Scientist: This site, on a relaxase/mobilization nuclease domain-containing protein from Enterobacterales, mixes acidic side chains with greasy ones. How does a helical minibinder satisfy both?

The target sequence is: MKGYVAKSGKSFKNRVKYILKDDHDFICSNMASDYNNVSDLTDEFKTVSSFRQDIKKPVFHAFLSLPKDEKLTDEKWQEIAKDYLKEMNIDIEKHQYICVRHKDTDQDHIHIVANRVGLDGSVWHGQHSAFNTIAACERLEVKHSLTITQSLKGRKSDISAPTKAEIEQALRTGEKPARLVIQNALQAALVDKPDLSTFLERLQAVGIEPAFNVASTGNVAGVSFGIKNNEKKIFFFKGSSLGKKNSVGTQLRQR

The starting binder is: MTYEELMARYKKYGKRYRSPEVQNDPKLQRRIVRLLILLREKGRKIAESGDDSEAAEARRRRFNQ

Backbone model:
């Protein structure tokens, strides 16, 4: 399952109109308005966002997509949508949302529109939301027994790390998603719990560059990894989410 | 949001709160109650600091007597 975050929006009307266009199935919402009423949904969203007019882009919009020829029931999508919001730390007791399933492509997918302004006037800041969505989708693939977007499940169950040659071949071909290439390289580089210097040398040897993100609290919120190819794709992982798997947390502690 | 728009929304969601669908859904009830509280608090702030500061000050002075 792949998750994407649309650019933060100024207009709930435009986003609600977009997600309710054409054929769609209602999945879930915490809003009082009828799920097919663009005007009422927009008015309800704006009622809350108007308390924080300093928030110029209150619209959060994400969509979760399955591989071609894979489908879920509406009930399973509802579970996944609620779990996604939880993984993103979007408190559905405070933040309005609506989730719909679209039928306009050969990939089964849902759209989630949420208000960054909460009913209590608090704000979900959504820092690194694209990165956090990637991390959330990886955890949801495991929790809900979904197809891993790359065959990492088979590699993890074998408890074997990919070889340096396999990683280099993947990087040279460019045919695997950059996220999966980076994950394979991280798994290989961490196989023997190296110190930070050795870990970074292993990553640089296969063309992967780390970047550390510091939260406004002064805590290391996560680390990102980039591939120096023509795509320059970057994956962001929260330290707390990766610390459970000993990947990034081991790096940060080892220095 | 003007005070008139705010009061129109307060009336709208108050009517929605009383509907059978909402009365049978405790989570939806809580969300609408929070919306109504938010609207009332914003309405109070507009009345206190107001589009007309002289009228708002006069109202505050009467309440403090």
């Amino acid at each position: 399952m792949k998750g994407y975050v649309a650019k933060s929006g100024k207009s709930f009307k435009n986003r609600v109109k977009y997600i309710l266009k054409d054929d769609h199935d209602f999945i879930c919402s915490n809003m009082a308005s009828d799920y097919n009423n663009v005007s009422d949904l927009t008015d309800e969203f704006k009622t809350v966002s108007s308390f924080r007019q300093d928030i110029k882009k209150p619209v959060f919009h994400a969509f979760l997509s399955l591989p071609k020829d894979e489908k879920l029931t509406d009930e399973k999508w509802q579970e996944i949508a609620k779990d996604y919001l939880k993984e993103m730390n979007i408190d559905i007791e405070k933040h309005q949302y609506i989730c719909v399933r679209h039928k306009d492509t050969d990939q089964d997918h849902i759209h989630i529109v949420a208000n960054r302004v909460g009913l209590d006037g608090s704000v979900w800041h959504g820092q690194h939301s694209a990165f956090n969505t990637i991390a959330a989708c990886e955890r949801l693939e495991v929790k809900h027994s979904l197809t891993i977007t790359q065959s990492l499940k088979g590699r993890k169950s074998d408890i074997s790390a990919p070889t340096k040659a396999e990683i280099e071949q993947a990087l040279r071909t460019g045919e695997k998603p950059a996220r999966l290439v980076i994950q394979n390289a991280l798994q290989a580089a961490l196989v023997d719990k190296p110190d930070l210097s050795t870990f970074l040398e292993r990553l640089q040897a296969v063309g992967i560059e780390p970047a550390f993100n510091v939260a406004s609290t002064g805590n290391v919120a996560g680390v990102s990894f980039g591939i120096k190819n023509n795509e320059k794709k970057i994956f962001f992982f929260k330290g707390s989410s990766l610390g459970k798997k000993n990947s990034v947390g081991t790096q940060l502690r080892q220095r | 949001m003007t005070y008139e728009e705010l009061m129109a929304r307060y009336k709208k969601y108050g009517k929605r709160y009383r509907s059978p669908e909402v009365q049978n859904d405790p989570k939806l009830q809580r969300r609408i109650v929070r919306l109504l509280i938010l609207l009332r608090e914003k309405g109070r702030k507009i009345a206190e600091s107001g589009d007309d500061s002289e009228a708002a000050e006069a109202r505050r002075r009467r309440f403090n007597q």

Colleague: The structures and binding effects here all come from computation, with no experiment behind them. The binder's first helix faces the target's acidic D40, D43 and E44, and its third reaches A32, F51, E93 and L119. The starting design is our reference until a candidate beats it.

Scientist: Take R34->T/L39->T. Binder R34 forms a salt bridge with target E93 and touches L119, while L39 rests on target T47. What does this do to predicted affinity?

Colleague: It reduces it, and no reliable binding arrangement emerges. Two short polar side chains may leave too little contact, but either change could be responsible.

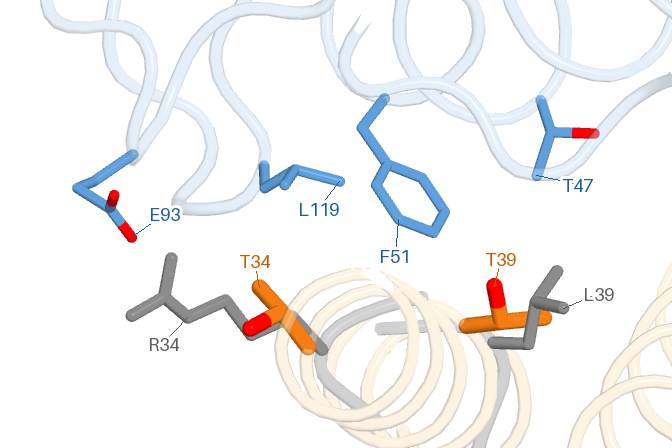
R34->T/L39->T laid onto the reference pose near target T47, F51, E93 and L119, with old side chains gray, new ones orange and target residues blue. These views use one predicted model apiece and draw its polar contacts as dashes; the description keeps to bonds found in a majority of the models.

Scientist: Binder L35 lies against target E44 and L119. Might L35->R be expected to bind more poorly?

Colleague: Yes, poorer binding is expected, with the binder's placement uncertain. Despite the nearby acid, this spot probably suits a nonpolar side chain better than a long, charged one.

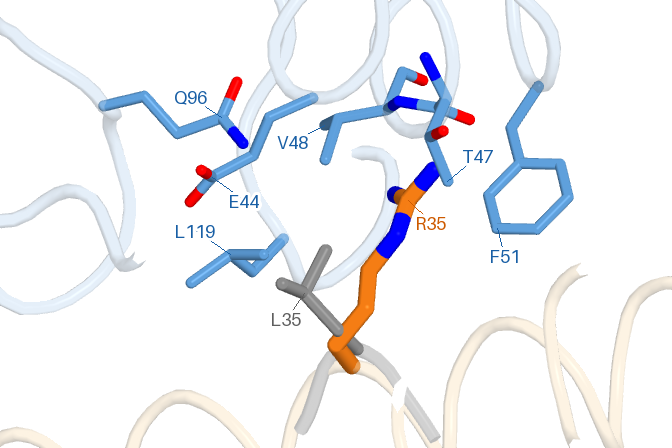
L35->R laid onto the reference pose, with target E44, F51 and L119.

Scientist: Binder I32 touches target A32, L38 touches target F51 and L119, and D51 has no lasting contact. In what direction, if any, would I32->V/L38->G/D51->E move binding?

Colleague: Sharply upward in the prediction, so this becomes the reference. V32 and G38 only graze the old partners, and E51 stays clear. Binder M1 gains target S50 and F51, though K12 loses its salt bridge to target D40. Less bulk may let the helices settle differently, but no single change can take the credit.

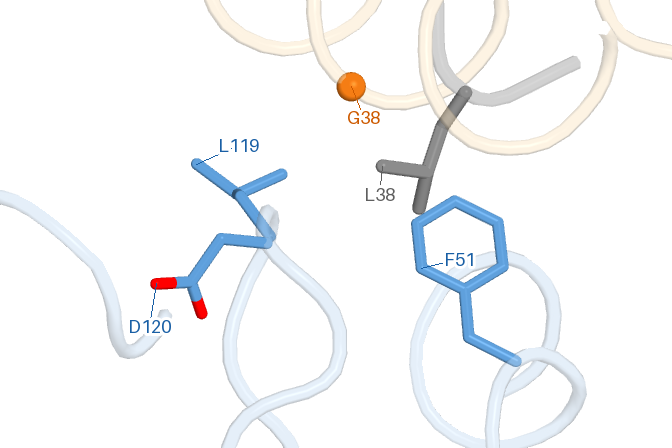
L38->G beside target F51, L119 and D120.

Scientist: Binder R34 still pairs with target E93. Up, down or flat: how does R34->H affect predicted binding?

Colleague: Down, by a lot. Histidine only brushes target E93 and L119. Losing the salt bridge may contribute, or the rigid ring may fit awkwardly; the contacts don't settle it.

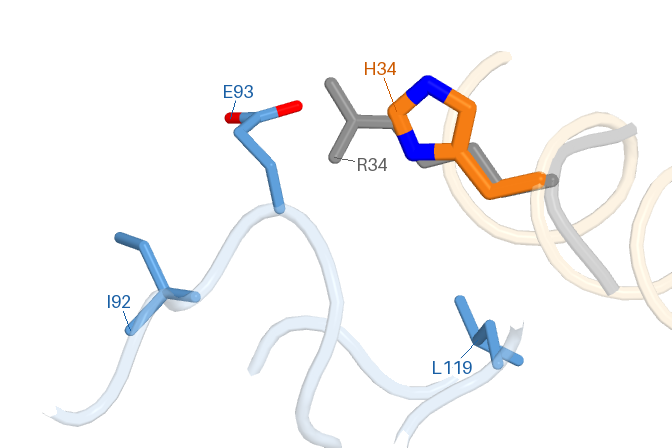
R34->H beside target I92, E93 and L119.

Scientist: Binder R9 lies on target T47, and G38 skims target F51 and L119. Is R9->K/G38->L expected to increase affinity?

Colleague: No, a large decrease is expected. Yet K9 forms a salt bridge with target D43, and L38 regains F51 and L119. Binder M1 loses target S50, so leucine may be propping the helices away, though the lysine could also be to blame.

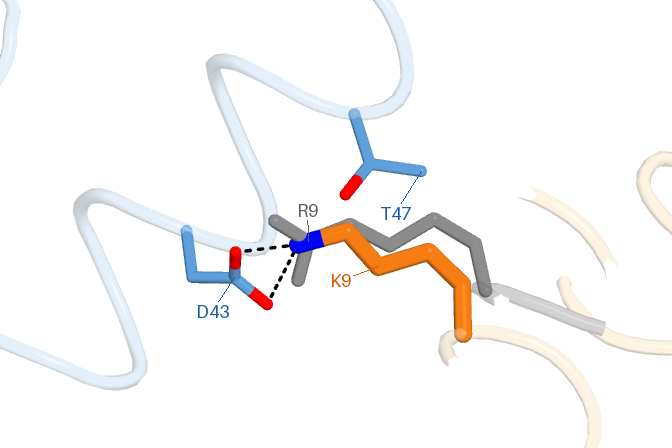
R9->K beside target D43 and T47.

Scientist: Binder L39 touches target T47 and F51, and K42 lies on F51 and hydrogen-bonds to its backbone. What does L39->I/K42->Q do to predicted affinity?

Colleague: It raises it, giving a new reference. I39 keeps T47, and Q42 keeps F51 without the hydrogen bond. Binder R9 gains hydrogen bonds to target T47 and the D43 backbone, while M1 leaves S50 and F51. Together the changes may seat the first helix better.

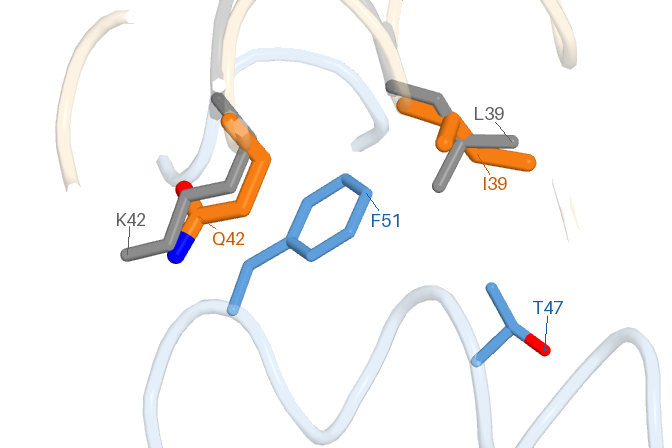
L39->I/K42->Q beside target T47 and F51.

Scientist: Binder M1 now touches target T47, and R16 hydrogen-bonds to the backbone of target A32. Might M1->E/R16->I bind more poorly?

Colleague: Yes, much poorer binding is expected, and the complex can't be modelled with confidence. Isoleucine's side chain cannot donate that hydrogen bond, and glutamate brings negative charge toward an acidic site. Either might matter.

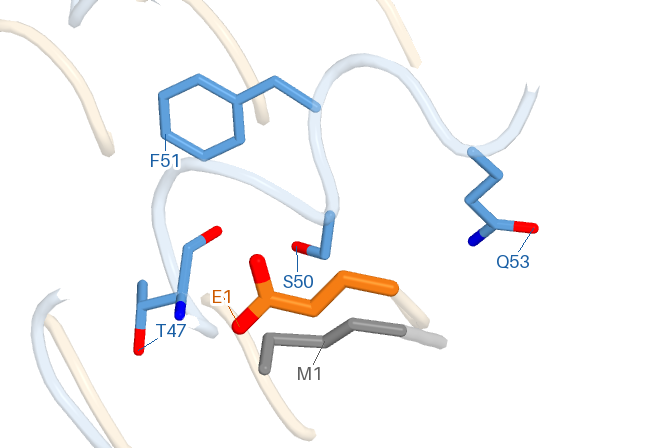
M1->E laid onto the reference pose, with target T47, S50, F51 and Q53.

Scientist: Binder L35 contacts target E44, I39 contacts T47, and K45 hydrogen-bonds to the backbone of target D120. Which way would L35->F/I39->L/K45->E move binding?

Colleague: Steeply downward in the prediction. F35 spreads over target A32, E44, T47 and L119, but the binder shifts. L39 hardly reaches T47 or F51, E45 has no stable partner, and binder Y13 loses target E44. The ring may act as a wedge, although the other changes cloud that reading.

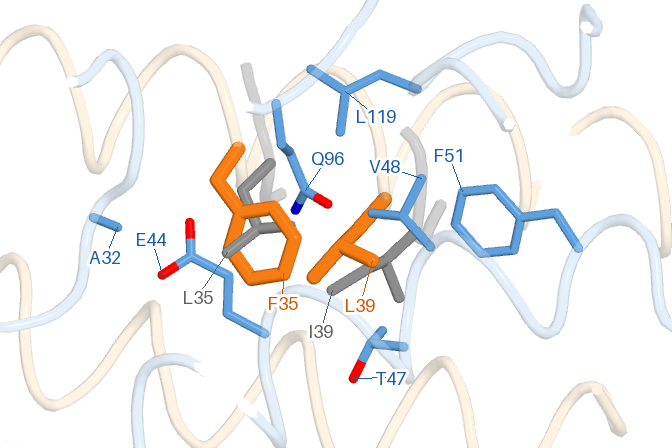
L35->F/I39->L, with target A32, E44, T47, F51 and L119.

Scientist: With binder G38 just reaching target F51 and L119, and K45 bonded to the D120 backbone, is G38->E/K45->D up, down or flat?

Colleague: Far down, as computed, with no dependable placement. Glutamate would put a charge against greasy residues, and both new acids could be repelled by target D120.

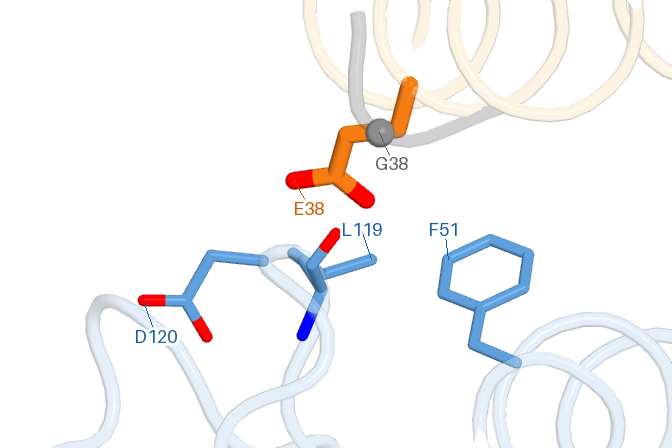
G38->E laid onto the reference pose, with target F51, L119 and D120.

Scientist: Binder G14, in the first helix, makes no persistent contact with the target. Is G14->V expected to increase affinity?

Colleague: No, essentially no change is expected, so the reference stays. Valine makes no contact either, which probably explains the tolerance.

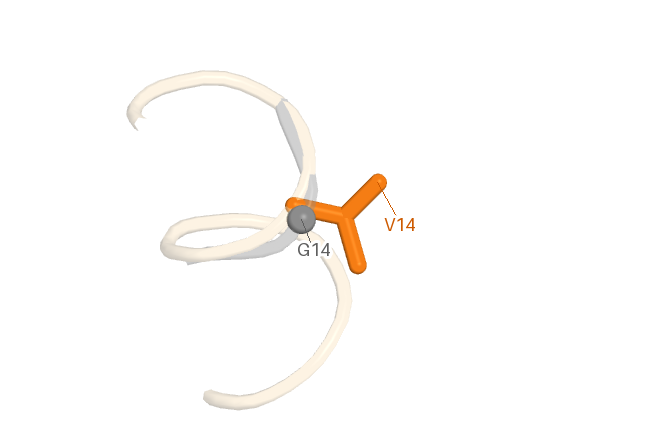
G14->V, with no target residue close enough to draw.

Scientist: Binder Y13 lies against target E44, and Q42 against target F51. What does Y13->I/Q42->M do to predicted affinity?

Colleague: It reduces it. M42 still touches F51, but I13 loses hold of the target, and binder K12 loses its bridge to target D40. Tyrosine's reach is the likelier loss, though it isn't tested alone.

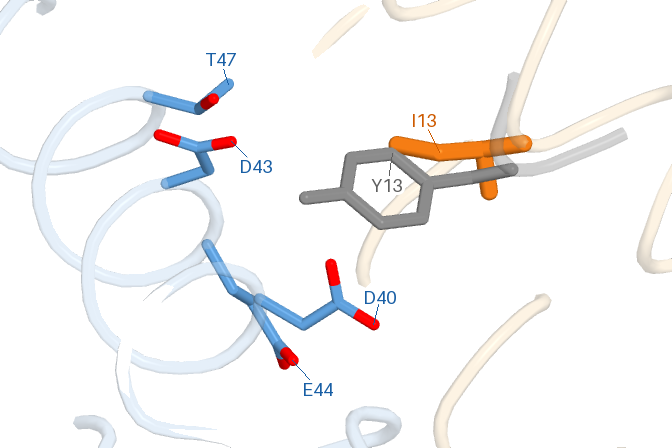
Y13->I beside target D40, D43, E44 and T47.

Scientist: Binder L6 lightly touches target T47 and F51, as G38 does F51 and L119. Might L6->N/G38->V bind more poorly?

Colleague: Yes, poorer binding is expected. N6 loses its contacts, V38 presses against F51 and L119, and binder V32 loses target A32. Again a larger residue at 38 adds contact in a weaker candidate, though the polar asparagine could account for the drop.

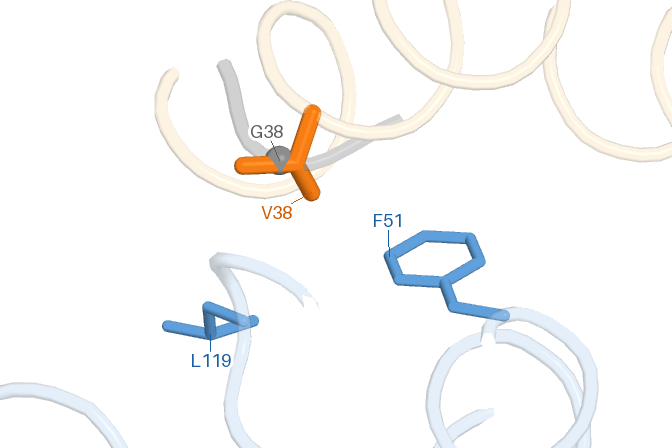
G38->V beside target F51 and L119.

Scientist: Binder I46, in the third helix, has no regular target partner. In what direction, if any, would I46->V move binding?

Colleague: Predicted binding stays put, and so does the reference. V46 also stays off the target, so the missing carbon apparently matters little.

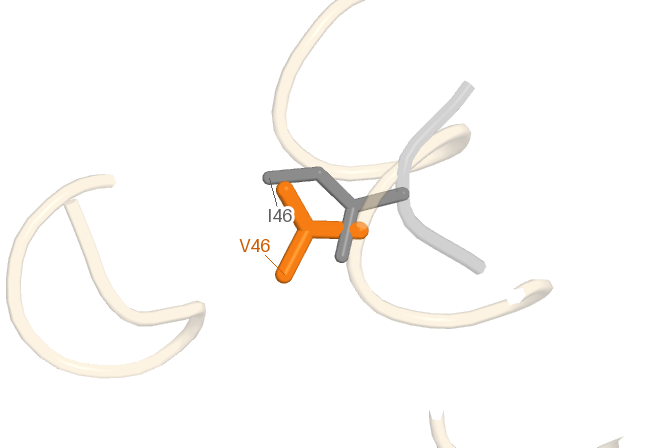
I46->V, with no target residue near enough to show.

Scientist: Binder R34 makes its salt bridge with target E93 in this reference too. Up, down or flat for R34->N?

Colleague: About flat in the prediction, and we keep arginine. Asparagine gives up the bridge and only grazes target L119, so the bridge looks dispensable here. Histidine's penalty may therefore reflect its shape, or the earlier reference it was placed in.

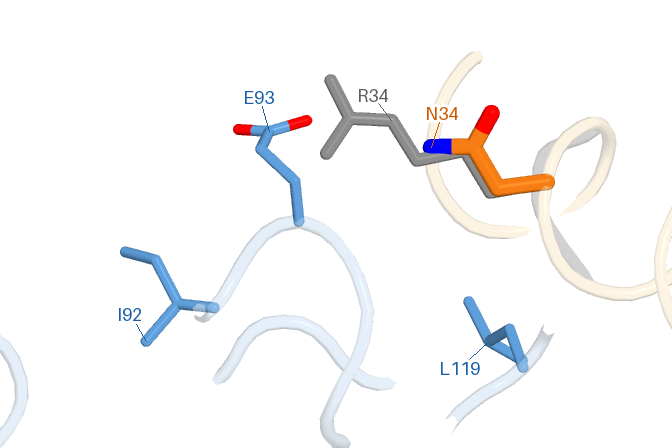
R34->N beside target I92, E93 and L119.

Scientist: Binder R16 bonds to the backbone of target A32, and L35 leans on target E44. Is R16->Y/L35->Q expected to increase affinity?

Colleague: No, a large decrease is expected, without a trustworthy bound structure. Tyrosine may not reproduce arginine's hydrogen bond, and glutamine makes position 35 polar. Their effects can't be separated.

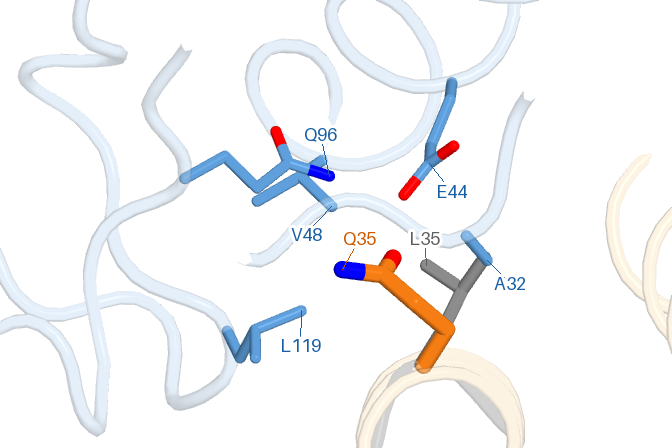
L35->Q laid onto the reference pose, with target A32, E44, V48 and L119.

Scientist: What does L35->A alone, at that same contact with target E44, do to predicted affinity?

Colleague: It reduces it greatly, and the binder finds no convincing position. Alanine probably leaves a gap. Since arginine also does worse, the site seems to need both leucine's size and its nonpolar character.

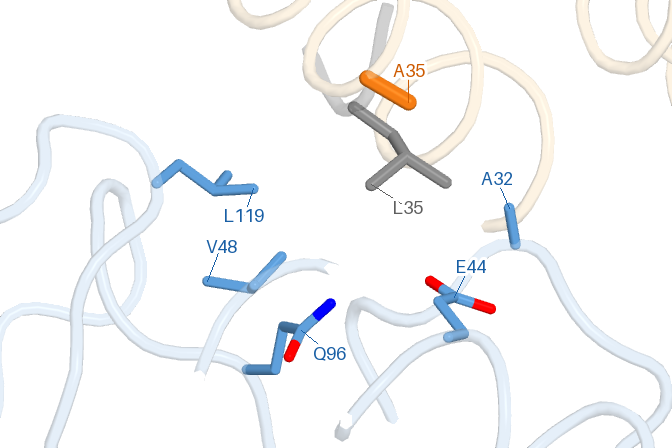
L35->A laid onto the reference pose, with target A32, E44, V48 and L119.

Scientist: Binder R31 hydrogen-bonds to the backbone of target S29 and lies along target N30, M31 and A32. Might R31->M bind more poorly?

Colleague: No, it is predicted to bind better and becomes the reference. The binder's new methionine touches target N30, E93 and L119. Binder Y13 regains a hydrogen bond to the target E44 backbone, though K27 ends up near the like-charged target K82. A flexible, uncharged chain probably fits beside L119 at less cost in shedding water.

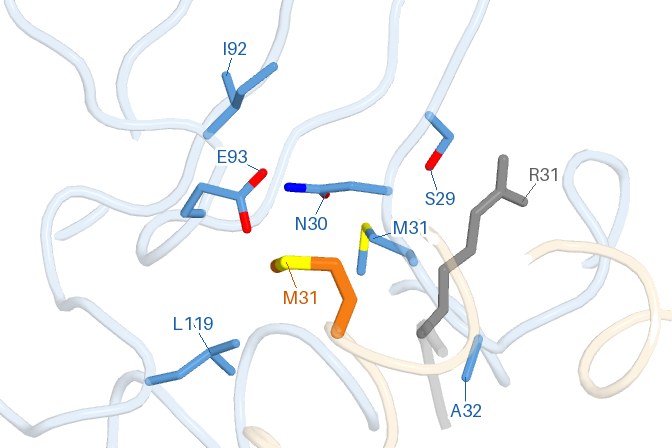
R31->M, with target S29, N30, M31, A32, E93 and L119.

Scientist: Which design comes out best overall?

Colleague: That one, carrying R31->M/I32->V/L38->G/L39->I/K42->Q/D51->E. It is predicted to bind far better than the start, with a confidently modelled interface.

Its sequence is: MTYEELMARYKKYGKRYRSPEVQNDPKLQRMVVRLLIGIREQGRKIAESGEDSEAAEARRRRFNQ

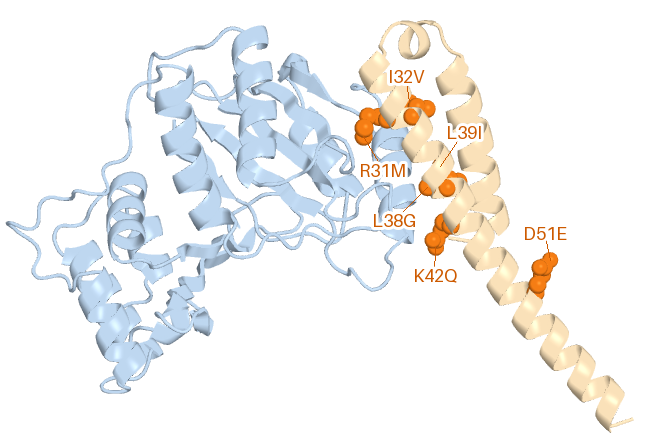
The final complex, with the target pale blue, the binder pale orange and the side chains that differ from the start as orange spheres.

Scientist: So what does this target want from a binder?

Colleague: The predictions favor a nonpolar face of modest bulk on the third helix. The clearest evidence is for binder L35, against target E44 and L119, and methionine at 31, by target N30, E93 and L119. Binder V32 on target A32, G38 near F51 and L119, I39 on T47 and F51, and Q42 on F51 are favored too, but only as parts of combined changes.

On the first helix, the favored design keeps basic R9 and K12 opposite target D43 and D40, aromatic Y13 on E44, and R16 donating a hydrogen bond to the A32 backbone, though none is tested alone. Binder R34 pairs with target E93, but asparagine serves about as well, and positions 14 and 46 tolerate the valines tried.

The predictions argue against shrinking or charging position 35 and against histidine at 34. Less firmly, they disfavor bulk at 35 or 38 and acids at 1, 38 or 45, even where a larger side chain makes more contact.